# A minibinder against the helical surface of a DUF4142 protein

The target was a DUF4142 domain-containing protein from Pedobacter: MKYLFALLFISTLFSCQSRKAQKYATLLDSTERKVFHILIDKNVEDKRLEALIAKKPDLALALAKKQANALKEVVATMAKADVDDLQNAKPLKLITTDYYKSILRLKEMDIQEAQLMSISLERDHTKAQKAQEEAFELARRKLKMHRDLGTLDQARQVAMTKFKETNKID

The starting design was a 68-residue minibinder: DKKTEKKFKKAIKKYRKILEKSKNRGTSFVLDILKPADEVALSILAADDDDDDDDDDDILDKALEKFI

Backbone model:
Amino acid sequence: MKYLFALLFISTLFSCQSRKAQKYATLLDSTERKVFHILIDKNVEDKRLEALIAKKPDLALALAKKQANALKEVVATMAKADVDDLQNAKPLKLITTDYYKSILRLKEMDIQEAQLMSISLERDHTKAQKAQEEAFELARRKLKMHRDLGTLDQARQVAMTKFKETNKID
Amino acid sequence: DKKTEKKFKKAIKKYRKILEKSKNRGTSFVLDILKPADEVALSILAADDDDDDDDDDDILDKALEKFI
Repeated sequence: MKYLFALLFISTLFSCQSRKAQKYATLLDSTERKVFHILIDKNVEDKRLEALIAKKPDLALALAKKQANALKEVVATMAKADVDDLQNAKPLKLITTDYYKSILRLKEMDIQEAQLMSISLERDHTKAQKAQEEAFELARRKLKMHRDLGTLDQARQVAMTKFKETNKID
Repeated sequence: DKKTEKKFKKAIKKYRKILEKSKNRGTSFVLDILKPADEVALSILAADDDDDDDDDDDILDKALEKFI
């Protein structure tokens, strides 16, 4: 009787922790799909680039704002996830939150890019030239951020693998 | 003007090829799509800087390498 209660008690603790770990892994997978939908599906990024080519900065701005607003919710969801009791989950949570924050920052820079393009289309040649130079420097900075973002994504993948291995998730 | 339009057409065509290849790799490869998109944006914003582009893919790749 005593040993049966101890076995049952230990078994229920493992089941709760395993379920919580699986729930977090499911959240990470669904979040990845949501981010892909925000950025890639329905040719949203293609439409933004076409707007820039066509010199329609108001359209490019609206598309980037919609993406950034959706990504803010993603970052909040990642930051709020309760993982304190899960092995190797806290390092993964921190890296994943920083990863999506960096993607959000790229989209916030896309908003600034569109705003600068709008100024560069105005009749004041000095103001327009300055805005064009600022937009170009912003675009350069985005590409430099991609190097850091690639490193952060690699660290995220390593932390994900370690979390899944430790918690026996496929 | 025509030279600039031809340059953008080449840049976005390259992006679209990458997009089509990347769609089949799954959702974990979003950066493989975002980086080329930002390279196109740089090319659009740098339109007046490289008017003597005679080689489509290699020159664009080299120009982007300079800025990284």

Helix 1 of the binder lay against target Asp46, Leu49, Glu50 and Ile53, and the following loop met target Arg33 and Phe36. Helix 2 ran from target Phe36, Leu39 and Ile40, past Lys142 and His146, to Phe136.

All structures and binding changes here were computed from predicted interfaces, not measured. Each step applied mutations to the template, the best binder so far.

## The loop and its flanking helices

Step 1, Thr27→Pro + Leu42→Tyr, strengthened the modelled interaction and became the template. Pro27 kept threonine's contacts with target Arg33 and Phe36 and added Glu32. Tyr42 kept leucine's with target Phe136, Ala139 and Leu143 and added Arg140. A stiffer loop, a broader aromatic surface or both may have helped.

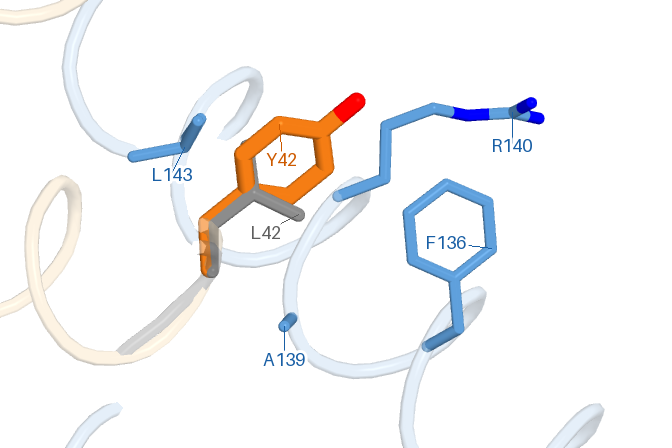
Leu42→Tyr beside target Phe136, Ala139, Arg140 and Leu143, with the old side chain gray, the new one orange and the target blue. These views use one predicted model apiece and draw its polar contacts as dashes; the text counts only contacts that most of the models share.

Step 2, Phe8→Tyr + Ser28→Arg, left the modelled interaction about the same and was not kept. Either ring at position 8 rested on target Ile53. Where serine had only grazed the surface, Arg28 formed salt bridges with target Asp29 and Glu32, but repulsion from nearby Lys164 may have offset them.

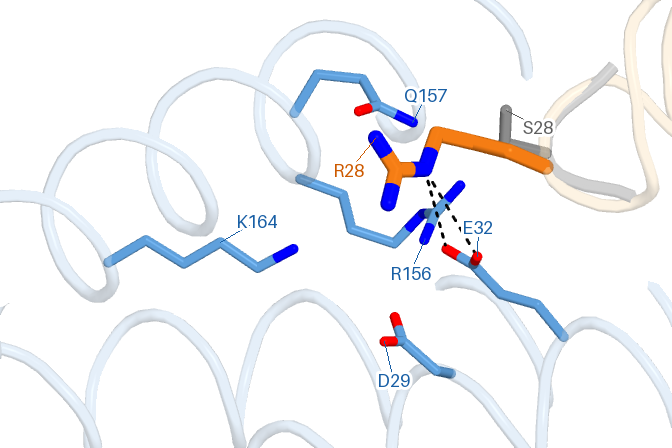
Ser28→Arg among target Asp29, Glu32, Gln157 and Lys164.

With Tyr15→Met + Pro27→Arg in step 3, the modelled interaction got weaker. Met15 retained target Leu49 but lost Asp46. Arg27 traded proline's packing for a hydrogen bond to target Gln157. Flexible chains had replaced two rings, plausibly loosening the fit.

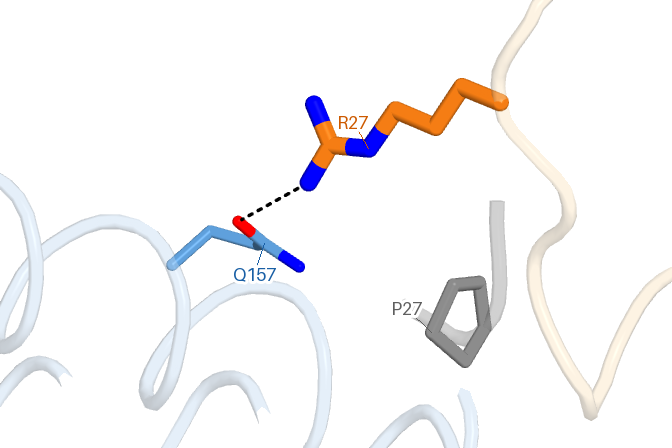
Pro27→Arg with target Gln157, the old binder laid onto the new pose.

Step 4, Tyr15→Lys + Pro27→Gln, made the modelled interaction far weaker. The binder could not be placed reliably, so its new contacts were unknown. Polar chains may have been poor substitutes for the rings against target Leu49 and Phe36.

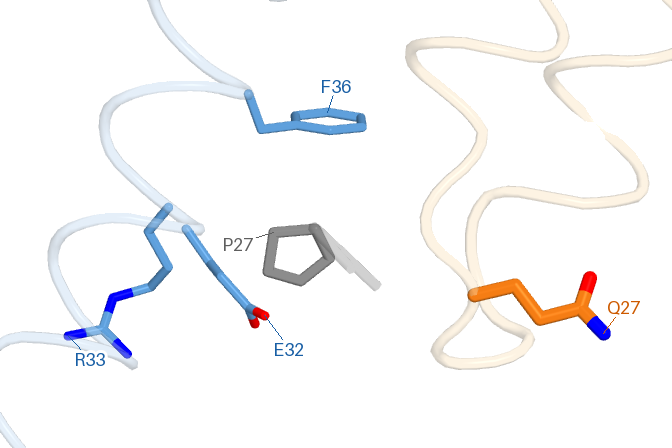
Pro27→Gln laid onto the earlier pose, near target Glu32, Arg33 and Phe36.

Ile12→Lys + Pro27→Lys, in step 5, greatly weakened the modelled interaction. Ile12 had covered target Leu49, Glu50 and Ile53, whereas Lys12 met only Glu50, forming a salt bridge. Lys27 found no lasting partner. The new charge pair apparently could not repay the lost packing.

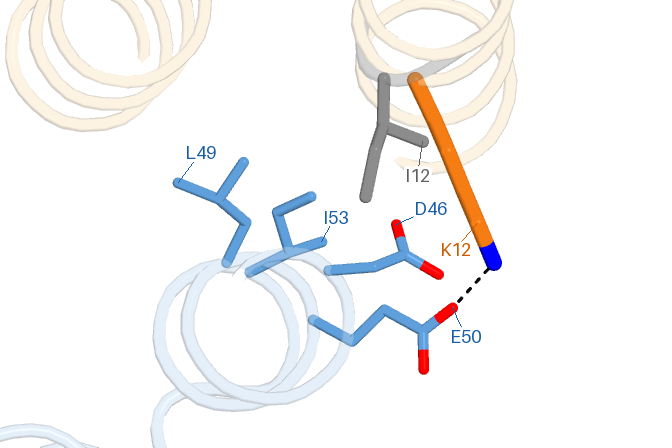
Ile12→Lys beside target Leu49, Glu50 and Ile53.

In step 6, Pro27→Leu + Ala41→Arg gave a far weaker modelled interaction, with no trustworthy pose. Ala41 had sat just within reach of target Leu49, Leu52, Glu113 and Lys142. Arginine may have overfilled that space, although losing proline could also account for the result.

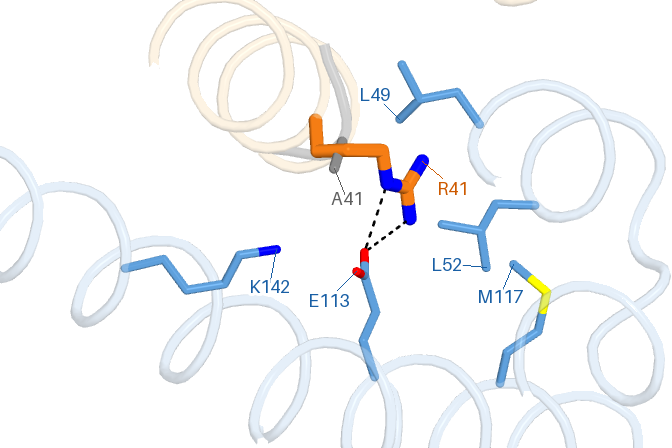
Ala41→Arg among target Leu49, Leu52, Glu113 and Lys142.

After Ser28→Thr + Lys35→Tyr in step 7, the modelled interaction was essentially unchanged, and the template stood. Thr28 hydrogen-bonded to target Glu32, while Tyr35 kept lysine's contact with target His146 and added Leu143. As in step 2, extra contacts brought no clear benefit.

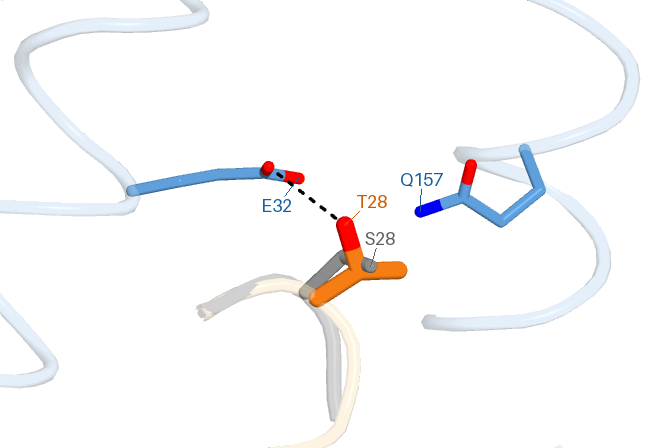
Ser28→Thr near target Glu32 and Gln157.

## Helix 2 and the surface around target Phe136

Step 8, Phe8→Gln + Asp49→Met, made the modelled interaction stronger, and both mutations joined the template. Gln8 still touched target Ile53. Asp49 had lacked a steady partner, but Met49 lay against target Gln132, Glu133 and Phe136. Replacing an acid near a glutamate with a nonpolar chain offered a likely explanation, though neither mutation was tested alone.

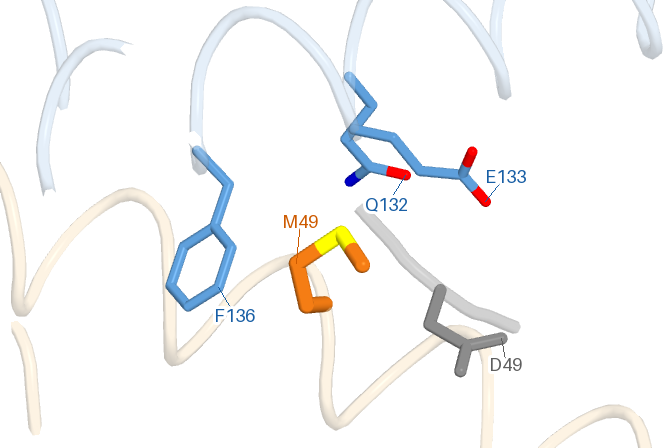
Asp49→Met with target Gln132, Glu133 and Phe136, the old binder laid onto the new pose.

Leu31→Pro + Tyr42→Phe left the modelled interaction far weaker in step 9. Phe42 preserved tyrosine's partners. Pro31 lost target Leu149, and binder Val30 lost target Leu39 and Ile40. Proline, which lacks a backbone amide hydrogen, may have distorted the beginning of helix 2.

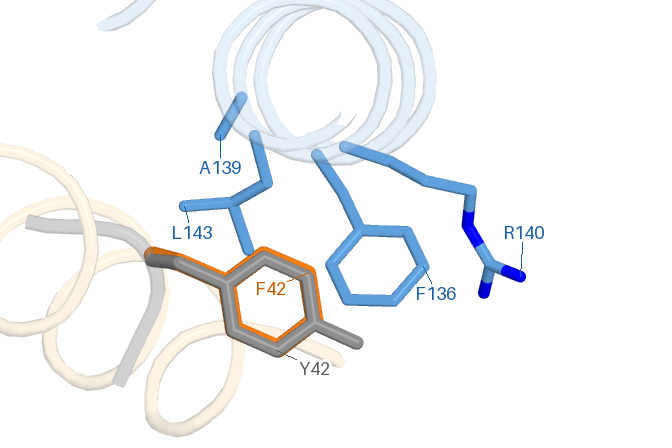
Tyr42→Phe beside target Phe136, Ala139, Arg140 and Leu143.

Step 10, Ala37→Ser + Leu45→Gly, sharply weakened the modelled interaction and left the binder's placement uncertain. Ala37 had touched target Glu45, and Leu45 had rested on target Glu113, Ala135 and Phe136. Glycine removed that side chain, and both new residues favor helices less, so packing and folding may both have suffered.

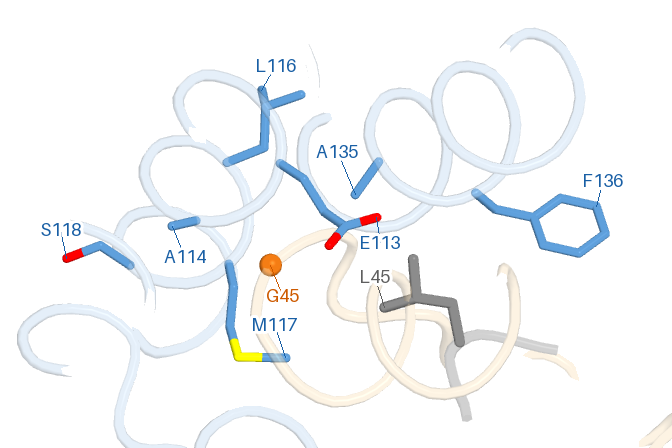
Leu45→Gly laid onto the earlier pose, near target Glu113, Met117, Ala135 and Phe136.

With Leu45→Val + Ala46→Met in step 11, the modelled interaction became much weaker. Val45 no longer reached target Glu113, while Met46, like alanine, met only target Phe136. Binder Ile44 also lost target Leu49. Valine's short, β-branched chain may have fitted this helical position poorly.

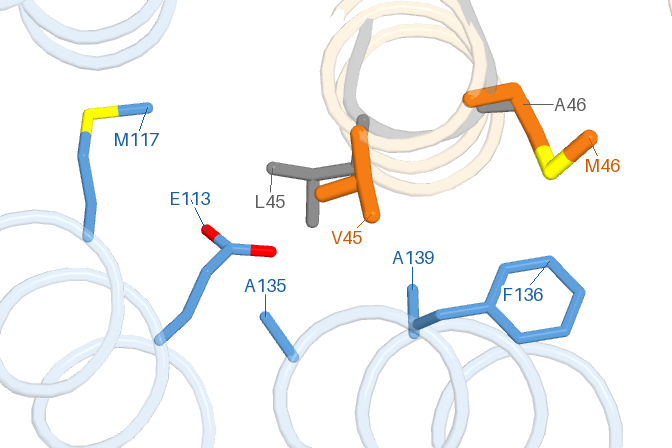
Leu45→Val + Ala46→Met near target Glu113, Ala135 and Phe136.

Step 12, Lys35→Ile + Ile44→Leu, produced a far weaker modelled interaction. Ile35 kept target His146. Ile44 had spanned target Leu49, Leu52 and Ile53, but leucine held only Leu52, and binder Gln8 and Ile12 lost contacts too. This suggested that side-chain shape mattered where both binder helices shared a hydrophobic patch.

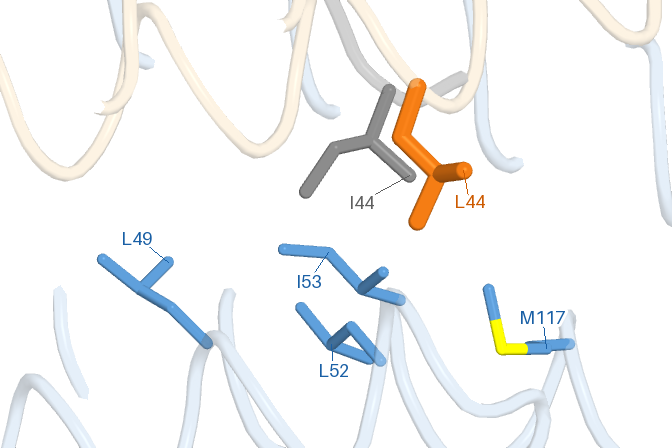
Ile44→Leu beside target Leu49, Leu52 and Ile53.

In step 13, Ile12→Val + Leu45→Met weakened the modelled interaction. Met45 added target Leu52, Met117 and Ala139 to leucine's partners. Val12, however, lost target Leu49 and Glu50 and scarcely reached Ile53, and binder Asp38 lost its salt bridge to target Arg48. The losses seemingly outweighed the local gain.

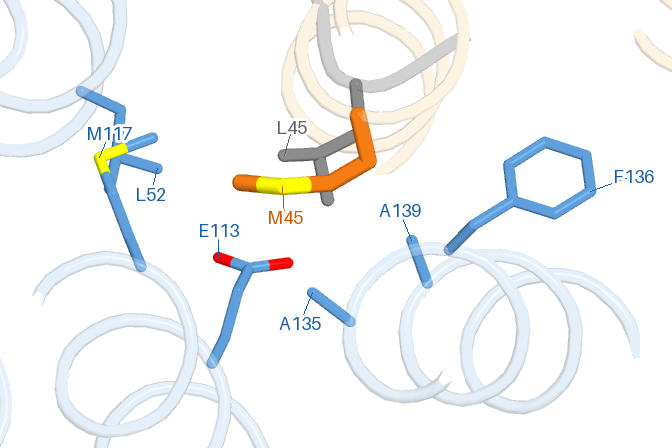
Leu45→Met among target Leu52, Glu113, Met117 and Phe136.

## The charged patches and the surface around target Leu39

Arg16→Tyr + Leu19→Glu made the modelled interaction weaker in step 14. Arg16 had formed salt bridges with target Asp46 and Glu50; tyrosine offered only packing and a hydrogen bond. Glu19, replacing a leucine that hardly met the target, approached target Asp46. Both mutations probably worsened the charge match to this acidic patch.

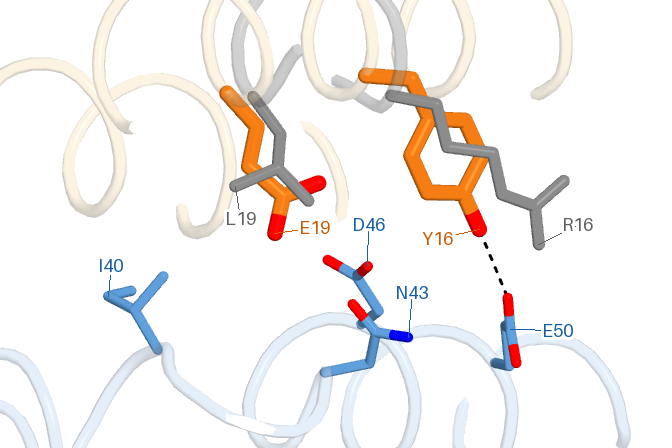
Arg16→Tyr + Leu19→Glu near target Ile40, Asn43, Asp46 and Glu50.

Step 15, Val30→Arg + Asp38→Ile, gave a weaker modelled interaction. Arg30 abandoned valine's hydrophobic partners, target Phe36, Leu39 and Ile40. Ile38 lay against target Lys142, Leu143 and His146, but could not reproduce aspartate's salt bridges to Arg48 and Lys142 or its hydrogen bond to His146. Each site appeared to prefer its original polarity.

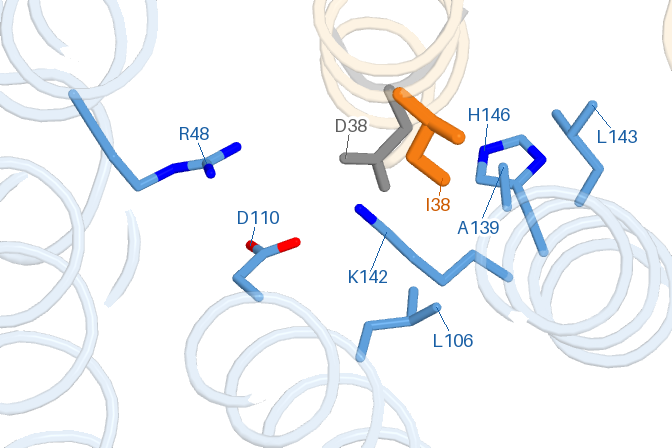
Asp38→Ile among target Arg48, Lys142, Leu143 and His146.

After Asp38→Asn + Leu45→Lys in step 16, the modelled interaction was far weaker, and no dependable pose emerged. Asparagine removed the charge that had paired with target Arg48 and Lys142, while lysine put a charge where leucine had met target Ala135 and Phe136. Either could have been costly.

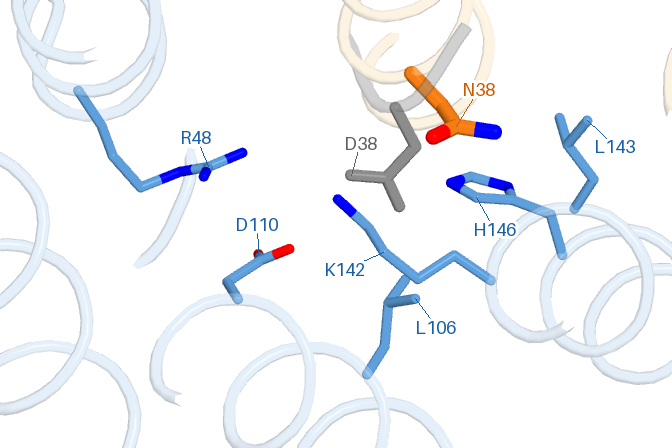
Asp38→Asn near target Arg48, Asp110, Lys142 and His146.

Step 17, Val30→Ile + Leu31→Phe, greatly weakened the modelled interaction. Ile30 kept target Phe36 but exchanged Leu39 and Ile40 for Val35. Phe31 kept target Leu149 but exchanged Tyr99 and Asp153 for Gly150. The larger pair may have been too bulky to sit as before.

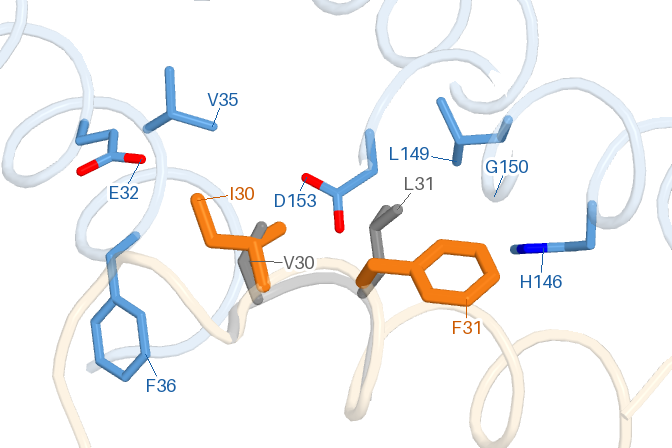
Val30→Ile + Leu31→Phe beside target Val35, Phe36, Leu149 and Gly150.

With Leu34→Ile + Lys35→Glu in step 18, the modelled interaction got stronger, and both mutations were kept. Both positions still touched target His146, and Ile34 met target Leu39 in place of Glu45. Farther away, binder Lys9 gained a salt bridge to target Glu50, while binder Leu45 lost target Ala135. A better hydrophobic match or a small shift of the binder may have helped; the contacts did not explain Glu35's part.

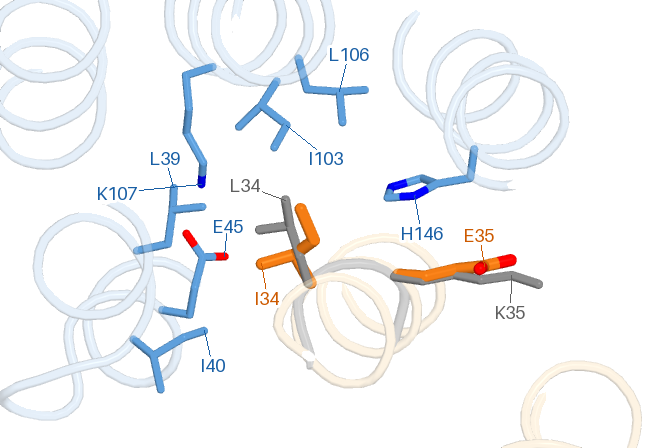
Leu34→Ile + Lys35→Glu near target Leu39, Glu45 and His146.

## The whole interface

The best design came from step 18: DKKTEKKQKKAIKKYRKILEKSKNRGPSFVLDIIEPADEVAYSILAADMDDDDDDDDDILDKALEKFI

It carried Phe8→Gln + Thr27→Pro + Leu34→Ile + Lys35→Glu + Leu42→Tyr + Asp49→Met, and its modelled interaction was far stronger than that of the starting design.

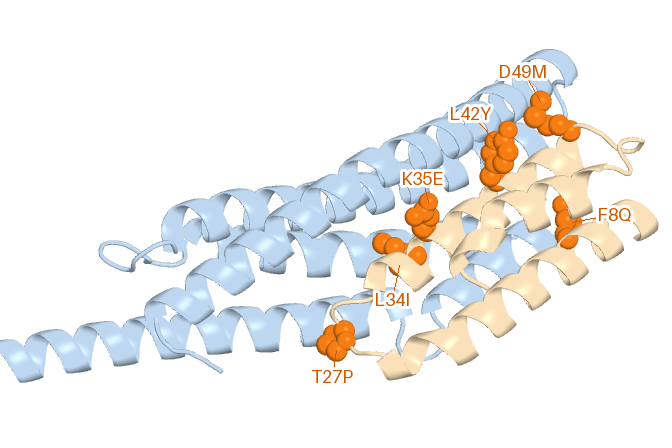
The final complex, with the target pale blue, the binder pale orange and side chains that differ from the start as orange spheres.

Because mutations came in pairs, preferences at single positions remained inferences. The predictions favored closely fitted nonpolar side chains: binder Ile12, Tyr15 and Ile44 around target Leu49, binder Pro27 and Val30 on target Phe36, binder Leu31 on target Tyr99 and Leu149, and binder Ile34 on target Leu39. Farther along helix 2, they favored Tyr42 and Met49 around target Phe136, with leucine retained at binder position 45.

They also favored matched charges, with binder Lys9 and Arg16 facing the acidic patch at target Asp46 and Glu50, and binder Asp38 pairing with target Arg48 and Lys142. Binder positions 8, 28 and 35 appeared more tolerant.

The predictions argued against removing those charge pairs, replacing binder Pro27 or Leu45, putting charges on hydrophobic patches, introducing proline or glycine into helix 2, and adding bulk at binder positions 30, 31 or 41.